Client: The target is a DUF305 domain-containing protein from Actinomycetes. Its site sets greasy helical surface beside charged side chains and a polar loop. How does a minibinder cover the first without stranding the others away from water?

Target: MTALLLVGLLAACQQGPPPPPPPSPATTSQTGYGPTERAFVELAISTGEQAVKLVGLTGRDDLKRNRATELTELRKLLDAPYADNHAGHDMPGMPTDAEIALAATSEEARDQFVRAHLTESLEVLRSAKQAITHPPTAAVVELMERHRTEELAAG

Starting binder: MKKEKEKKELEEILKKKFSPEQKKALLFLFDIGMLPKYILKKVKEAKSIEEAEDILEEFYEDIRR

Folding the sequences together gives this model.
Amino acid sequence: MTALLLVGLLAACQQGPPPPPPPSPATTSQTGYGPTERAFVELAISTGEQAVKLVGLTGRDDLKRNRATELTELRKLLDAPYADNHAGHDMPGMPTDAEIALAATSEEARDQFVRAHLTESLEVLRSAKQAITHPPTAAVVELMERHRTEELAAG
Amino acid sequence: MKKEKEKKELEEILKKKFSPEQKKALLFLFDIGMLPKYILKKVKEAKSIEEAEDILEEFYEDIRR
Repeated sequence: MTALLLVGLLAACQQGPPPPPPPSPATTSQTGYGPTERAFVELAISTGEQAVKLVGLTGRDDLKRNRATELTELRKLLDAPYADNHAGHDMPGMPTDAEIALAATSEEARDQFVRAHLTESLEVLRSAKQAITHPPTAAVVELMERHRTEELAAG
Repeated sequence: MKKEKEKKELEEILKKKFSPEQKKALLFLFDIGMLPKYILKKVKEAKSIEEAEDILEEFYEDIRR
């Protein structure tokens, strides 16, 4: 794995040399955002994209709103472009395409898979909460944990 | 504990070929339950440590795409 090299950036043409480079902006969110945080955020986005499809079959506006909010917050944490196409993963708490398809034709299966999504992802979030130390990422984990707790209490 | 045994086996597979960043990410995912079940099954069924290494390396590259 190669490190990214940053070189001088041009801002004005005087005597030929460009101005300095810069890293630009608030880099504090990148400090402490390591391989652990990146792995969590990217797979949590994949899980959330599948969850949106499942909860979209319900009449529960709290689930729909909360999944959308979580995806927005997770995508703010990304340190590089990420194209989600992990629908084939069978992680705890991640609805599979087969489960979503069955949920579209069976309310009993839908309710079972929603409960599995909520309970299993809560367990994952509680574990991640113990391990993630990057403060903005940890705040999103806690938000997601609170959502699951509220959603289970409402159901 | 079955999970503890599985973690030790995973650590052995990751020992030679994986960078510190790769090991940290994969062990973290295992610890929090986000290493997919089909990956764990493939690794368990691998016929050599080299096959298990290839399975995990391919998964790591897939999540980074």

Consultant: The starting design lays a helix across the nonpolar surface and hydrogen-bonds to the loop. All structures and outcomes here are computed, with nothing measured in a laboratory. Replacements are always in the binder, their contacts are target residues, and the parent sequence is the best design so far.

Client: Take phenylalanine 28 to leucine and lysine 37 to histidine. The ring rests on target Thr36, Phe40, Ala131 and Ile132, and the lysine makes a backbone hydrogen bond with Asp90.

Consultant: The modelled interface deteriorates, and no reliable binding arrangement emerges. Leucine may be too small to span that patch, though the histidine could also be responsible.

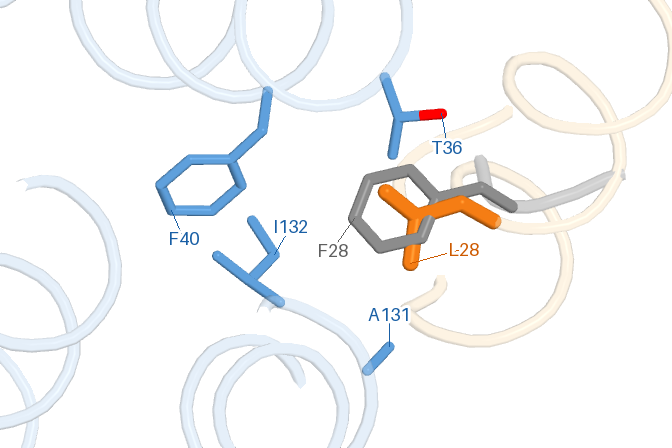
Phenylalanine 28 to leucine near target Thr36, Phe40, Ala131 and Ile132, with the old side chain gray, the new orange and the target blue. Only one of the repeated predictions is pictured each time, with dashes for its possible hydrogen bonds; the description keeps to bonds found in a majority of the models.

Client: What about methionine 34 to phenylalanine, proline 36 to tyrosine, tyrosine 38 to asparagine and tyrosine 60 to tryptophan? Met34 touches target Phe40, Leu43, Met91 and Val124; Pro36 meets His89 and Met91; Tyr38 bonds to His89 and Asp90; Tyr60 has no regular partner.

Consultant: The prediction hardly moves, so the parent sequence stays. Phe34 keeps the same neighbours, Tyr36 hydrogen-bonds to target His86 and Trp60 reaches Pro35, while Asn38 only grazes His89. Gains and losses may cancel.

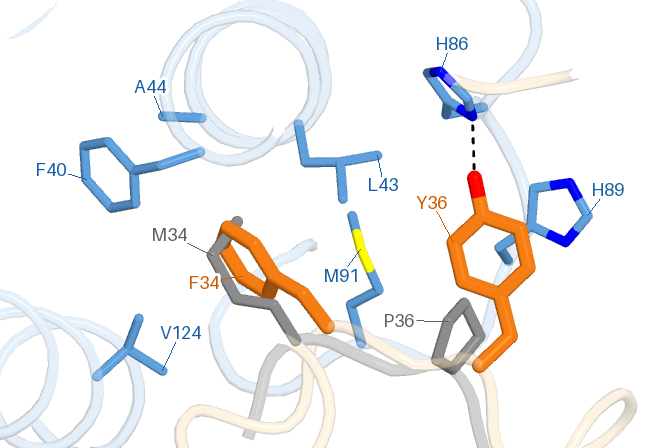
Methionine 34 to phenylalanine and proline 36 to tyrosine near target Phe40, Leu43, His86 and Met91.

Client: Next come lysine 24 to aspartate, isoleucine 32 to methionine, methionine 34 to glutamine and aspartate 62 to glutamate. The originals contact target Pro35, Ser127 and Ala128, the Phe40 patch, and His86, respectively.

Consultant: This mutant is predicted to bind more weakly and cannot be placed with confidence. Polar glutamine among nonpolar neighbours is one plausible cause.

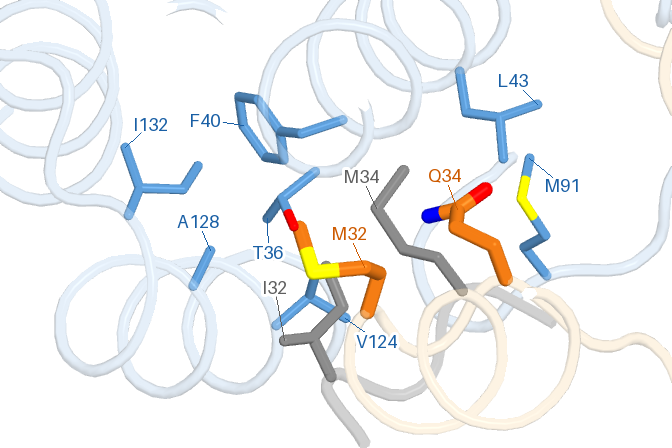
Methionine 34 to glutamine and isoleucine 32 to methionine, overlaid on the parent pose near target Phe40, Val124 and Ala128.

Client: And phenylalanine 28 to serine, phenylalanine 59 to threonine and isoleucine 63 to lysine? Phe28 spans target Phe40 and Ile132, Phe59 leans on His89, and Ile63 on Leu43 and His86.

Consultant: It comes out behind in the prediction, without a settled pose. Removing three hydrophobic contacts probably leaves too little to bury.

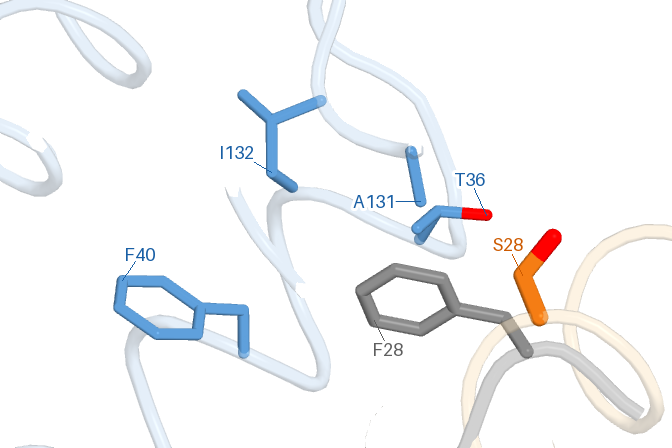
Phenylalanine 28 to serine beside target Thr36, Phe40, Ala131 and Ile132.

Client: Consider lysine 24 to leucine, beside target Pro35, with leucine 29 to methionine, on Ala39 and Leu43.

Consultant: Expected affinity is about the same, and neither is kept. Leu24 still meets Pro35, while Met29 retains only Leu43. Both positions seem to tolerate these nonpolar alternatives.

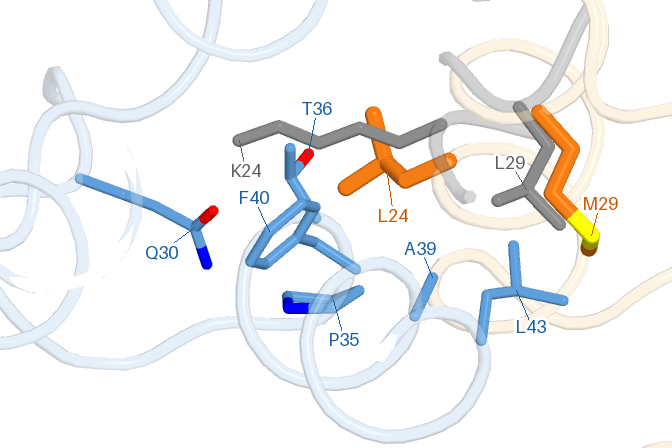
Leucine 29 to methionine and lysine 24 to leucine near target Pro35, Ala39 and Leu43.

Client: How about glycine 33 to valine and lysine 37 to tyrosine? The glycine brushes target Pro92, and the lysine lies against Asp90.

Consultant: The pair is expected to reduce affinity, and the binder's placement becomes uncertain. The loop after its second helix may need glycine's backbone freedom, but that replacement is not isolated.

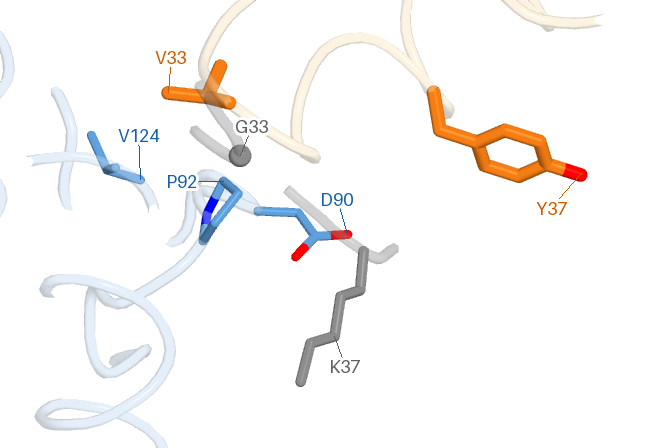
Glycine 33 to valine and lysine 37 to tyrosine near target Asp90, Pro92 and Val124.

Client: Now lysine 24 to methionine, phenylalanine 28 to serine, tyrosine 38 to tryptophan and arginine 64 to glutamate. Their respective partners include target Pro35, Phe40, His89 and Arg38.

Consultant: Predicted binding is weaker, with no dependable pose. Glutamate ought to suit the target's arginine, so I suspect the missing ring at binder position 28.

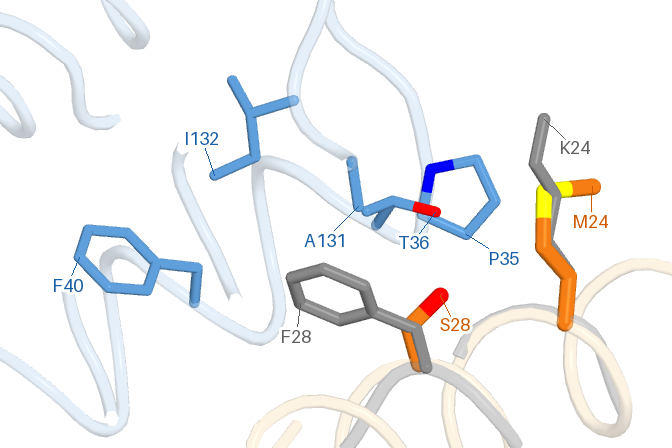
Phenylalanine 28 to serine and lysine 24 to methionine, overlaid on the parent pose near target Pro35, Phe40 and Ile132.

Client: What of methionine 34 to leucine, phenylalanine 59 to histidine and isoleucine 63 to valine? Met34 and Ile63 share target Leu43, and Phe59 touches His89.

Consultant: The mutant falls behind in the prediction, leaving no trustworthy contacts to inspect. Branched leucine might fit less well than flexible methionine, but the three effects cannot be separated.

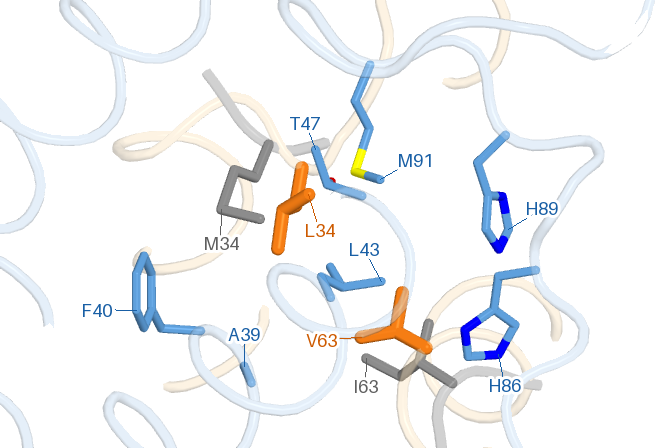
Methionine 34 to leucine and isoleucine 63 to valine, overlaid on the parent pose near target Phe40, Leu43 and His86.

Client: Suppose glutamate 21 to tyrosine accompanies lysine 24 to arginine. Both originals touch target Pro35, and the glutamate forms a salt bridge with Arg38.

Consultant: The modelled interface deteriorates and loses its defined arrangement. Tyrosine cannot supply the negative charge, which may contribute.

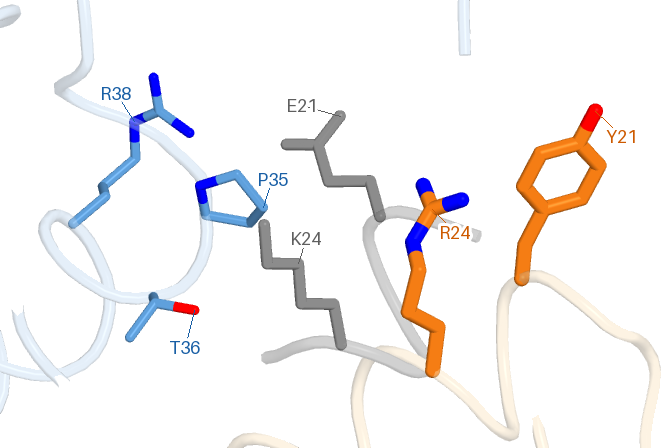
Glutamate 21 to tyrosine and lysine 24 to arginine, overlaid on the parent pose near target Pro35, Thr36 and Arg38.

Client: And glutamate 21 to histidine, at that same salt bridge, with aspartate 62 to glutamate, at the backbone hydrogen bond to target His86?

Consultant: It is predicted to bind more weakly, again with uncertain placement. Either the lost charge or the longer acid could explain it.

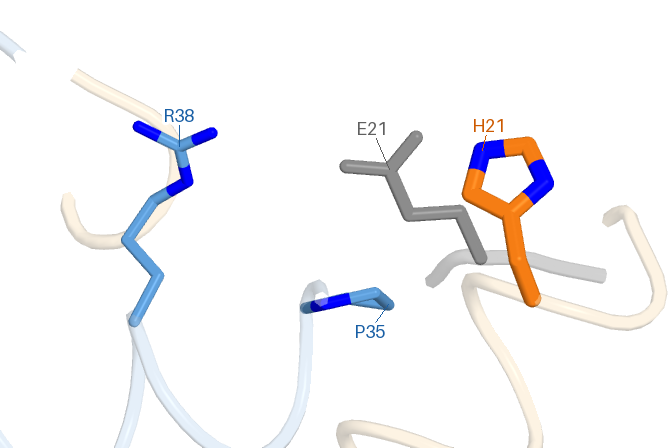
Glutamate 21 to histidine beside target Pro35 and Arg38.

Client: Next are isoleucine 32 to valine, tyrosine 60 to phenylalanine and arginine 64 to valine. Ile32 sits on target Ser127 and Ala128, Tyr60 lacks a steady contact, and Arg64 lies against Arg38.

Consultant: The modelled interface improves greatly, and this becomes the parent sequence. Val32 keeps both partners, Phe60 reaches target Pro35, and Val64 covers Pro35, Arg38 and Ala39. Binder Ala25 also gains a backbone hydrogen bond to Thr36. Trading repulsion between two arginines for nonpolar packing is a likely reason, though no single replacement can take the credit.

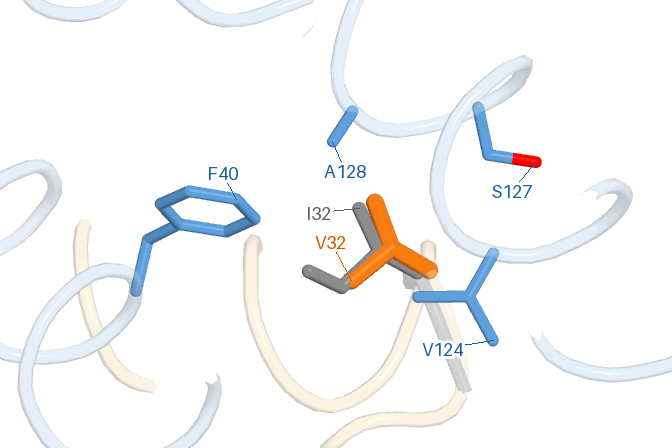
Isoleucine 32 to valine near target Phe40, Val124, Ser127 and Ala128.

Client: What about aspartate 62 to serine and isoleucine 63 to valine? In this parent sequence, Asp62 skims target Ala83 and Asn85, while Ile63 contacts Ala39, Leu43 and Asn85.

Consultant: This mutant comes out ahead in the prediction, and both replacements carry forward. Ser62 remains marginal, and Val63 settles against target Ala39, Glu42 and Leu43, although Ala25 loses its new hydrogen bond. Smaller side chains may seat the binder's last helix better. Valine 63 also appears in an earlier losing mutant, so its company matters.

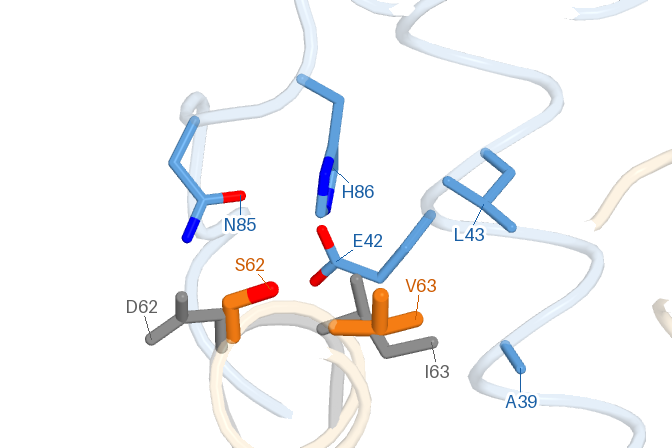
Isoleucine 63 to valine and aspartate 62 to serine near target Ala39, Glu42, Leu43 and Asn85.

Client: Take lysine 37 to isoleucine, serine 62 to phenylalanine and valine 64 to leucine. Lys37 meets target Asp90 and Pro92, Ser62 grazes the loop around Asn85, and Val64 touches Arg38 and Ala39.

Consultant: These are expected to reduce affinity sharply. Ile37 loses the hydrogen bond to Asp90, as does binder Tyr38. Phe62 gains a backbone bond to Asn85, but Leu64 now occupies Ala39 and Leu43, which Val63 vacates. The added bulk may shift the helix.

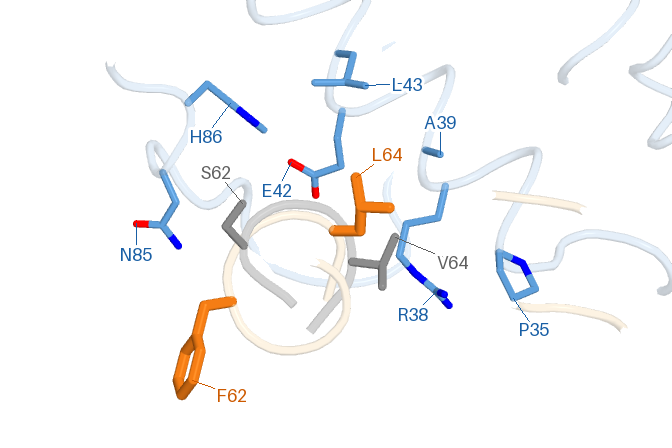
Valine 64 to leucine and serine 62 to phenylalanine near target Ala39, Leu43 and Asn85.

Client: How do phenylalanine 28 to isoleucine, glycine 33 to isoleucine and lysine 37 to histidine fare? The ring's patch now includes target Ala128, the glycine skirts Met91, Pro92 and Val124, and the lysine bonds to Asp90.

Consultant: They finish far behind in the prediction, with no credible pose. Losing the ring and crowding the loop are both plausible causes.

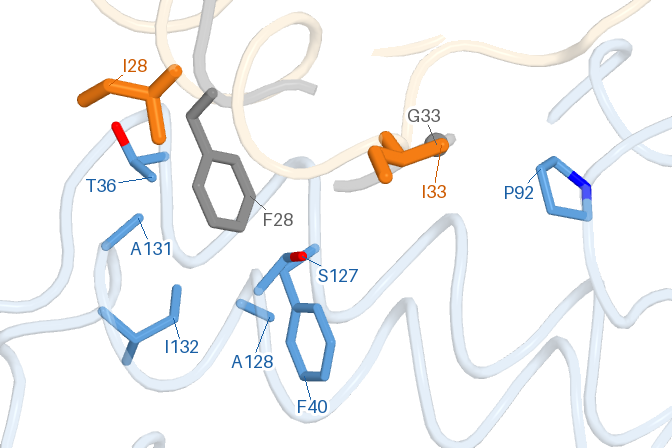
Phenylalanine 28 to isoleucine and glycine 33 to isoleucine near target Phe40, Pro92, Ala128 and Ile132.

Client: And serine 62 to glutamate with valine 63 to methionine? The serine just reaches the target loop, while the valine rests on Ala39, Glu42 and Leu43.

Consultant: The modelled interface deteriorates severely. Glu62 only brushes target His86 and His89, and Met63 keeps Leu43 alone. Binder Phe28, Leu29 and Val32 each lose a contact too, suggesting that long side chains here disturb the whole binding face.

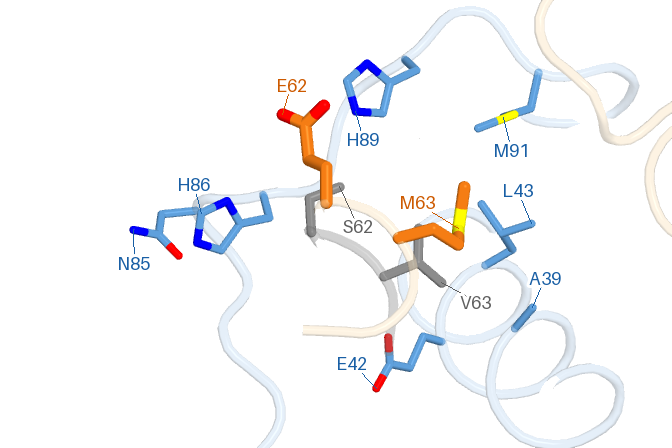
Valine 63 to methionine and serine 62 to glutamate near target Ala39, Glu42, Leu43 and His86.

Client: Consider tyrosine 38 to leucine, isoleucine 55 to valine and valine 63 to isoleucine. Tyr38 contacts target His89 and Asp90, Ile55 has no lasting partner, and Val63 sits as before.

Consultant: Predicted binding is essentially unchanged, and the parent sequence stands. Leu38 and Val55 make no steady contact, while Ile63 touches target Ala39 and His86. The tyrosine seems dispensable here, and the slightly larger branched residue tolerable.

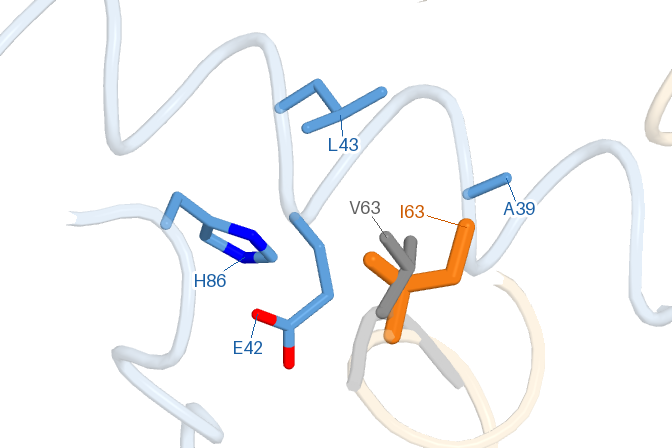
Valine 63 to isoleucine near target Ala39, Glu42, Leu43 and His86.

Client: What of methionine 1 to serine, lysine 3 to arginine, lysine 16 to asparagine and glutamate 57 to arginine? None of the originals consistently touches the target.

Consultant: The mutant is predicted to bind more tightly and becomes the parent sequence. The new residues also lack steady partners, so contacts do not explain the gain.

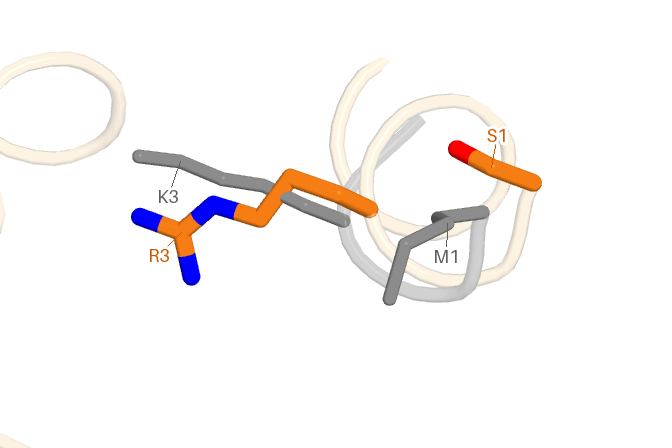
Methionine 1 to serine and lysine 3 to arginine, with no target residue close enough to draw.

Client: Now lysine 37 to arginine, tyrosine 38 to leucine and isoleucine 55 to valine. The first two originals make backbone hydrogen bonds with target Asp90, and the third has no regular contact.

Consultant: The prediction stays level, so none is adopted. Arg37 forms a salt bridge and a backbone bond with Asp90 and touches Pro92, while Leu38 and Val55 have no steady partner. Since those two also appear in another neutral mutant, the salt bridge seems to add little.

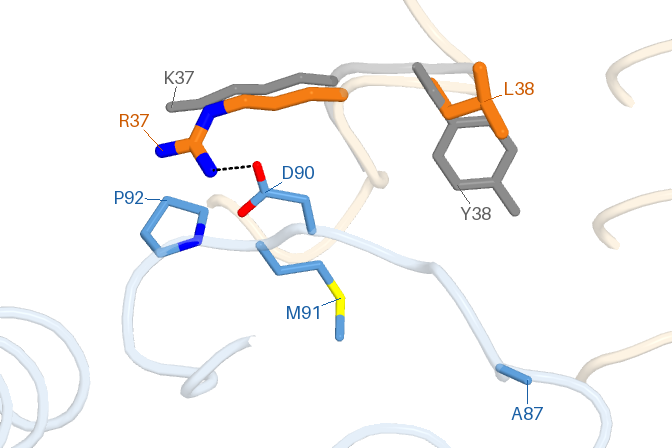
Lysine 37 to arginine and tyrosine 38 to leucine near target Asp90, Met91 and Pro92.

Client: Which design is best overall?

Consultant: The one carrying Ser1, Arg3, Asn16, Val32, Arg57, Phe60, Ser62, Val63 and Val64. It is far ahead of the start in the prediction, with a confidently modelled interface.

Final binder: SKREKEKKELEEILKNKFSPEQKKALLFLFDVGMLPKYILKKVKEAKSIEEAEDILREFFESVVR

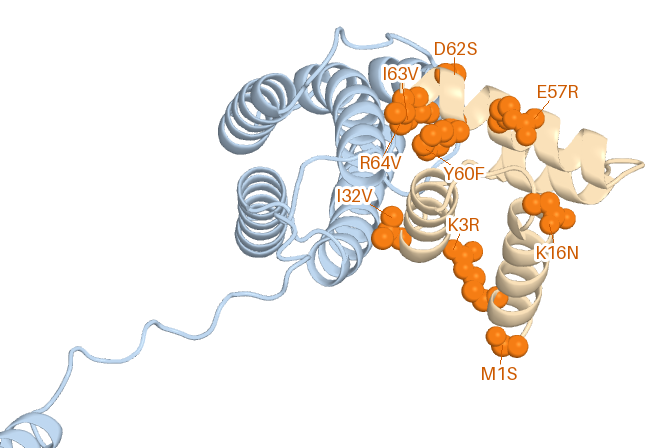
The final complex, with the target pale blue, the binder pale orange and side chains that differ from the start as orange spheres.

Client: So what does this target want from a binder?

Consultant: The predictions favor a hydrophobic centre: binder Phe28 across target Phe40 and Ile132, Leu29 on Ala39 and Leu43, Val32 on Ser127 and Ala128, and methionine or phenylalanine at 34. Beside it, they favor Phe60 on target Pro35, a small residue at 62, and compact branched side chains at 63 and 64. At the polar edge, lysine or arginine at 37 keeps a backbone hydrogen bond to target Asp90.

Because the replacements come in groups, each warning is an inference. Still, the predictions favor keeping binder Glu21 and Gly33, and avoiding a nonaromatic residue at 28, a polar one at 34, long or bulky side chains at 62 and 63, and a positive charge at 64 facing target Arg38.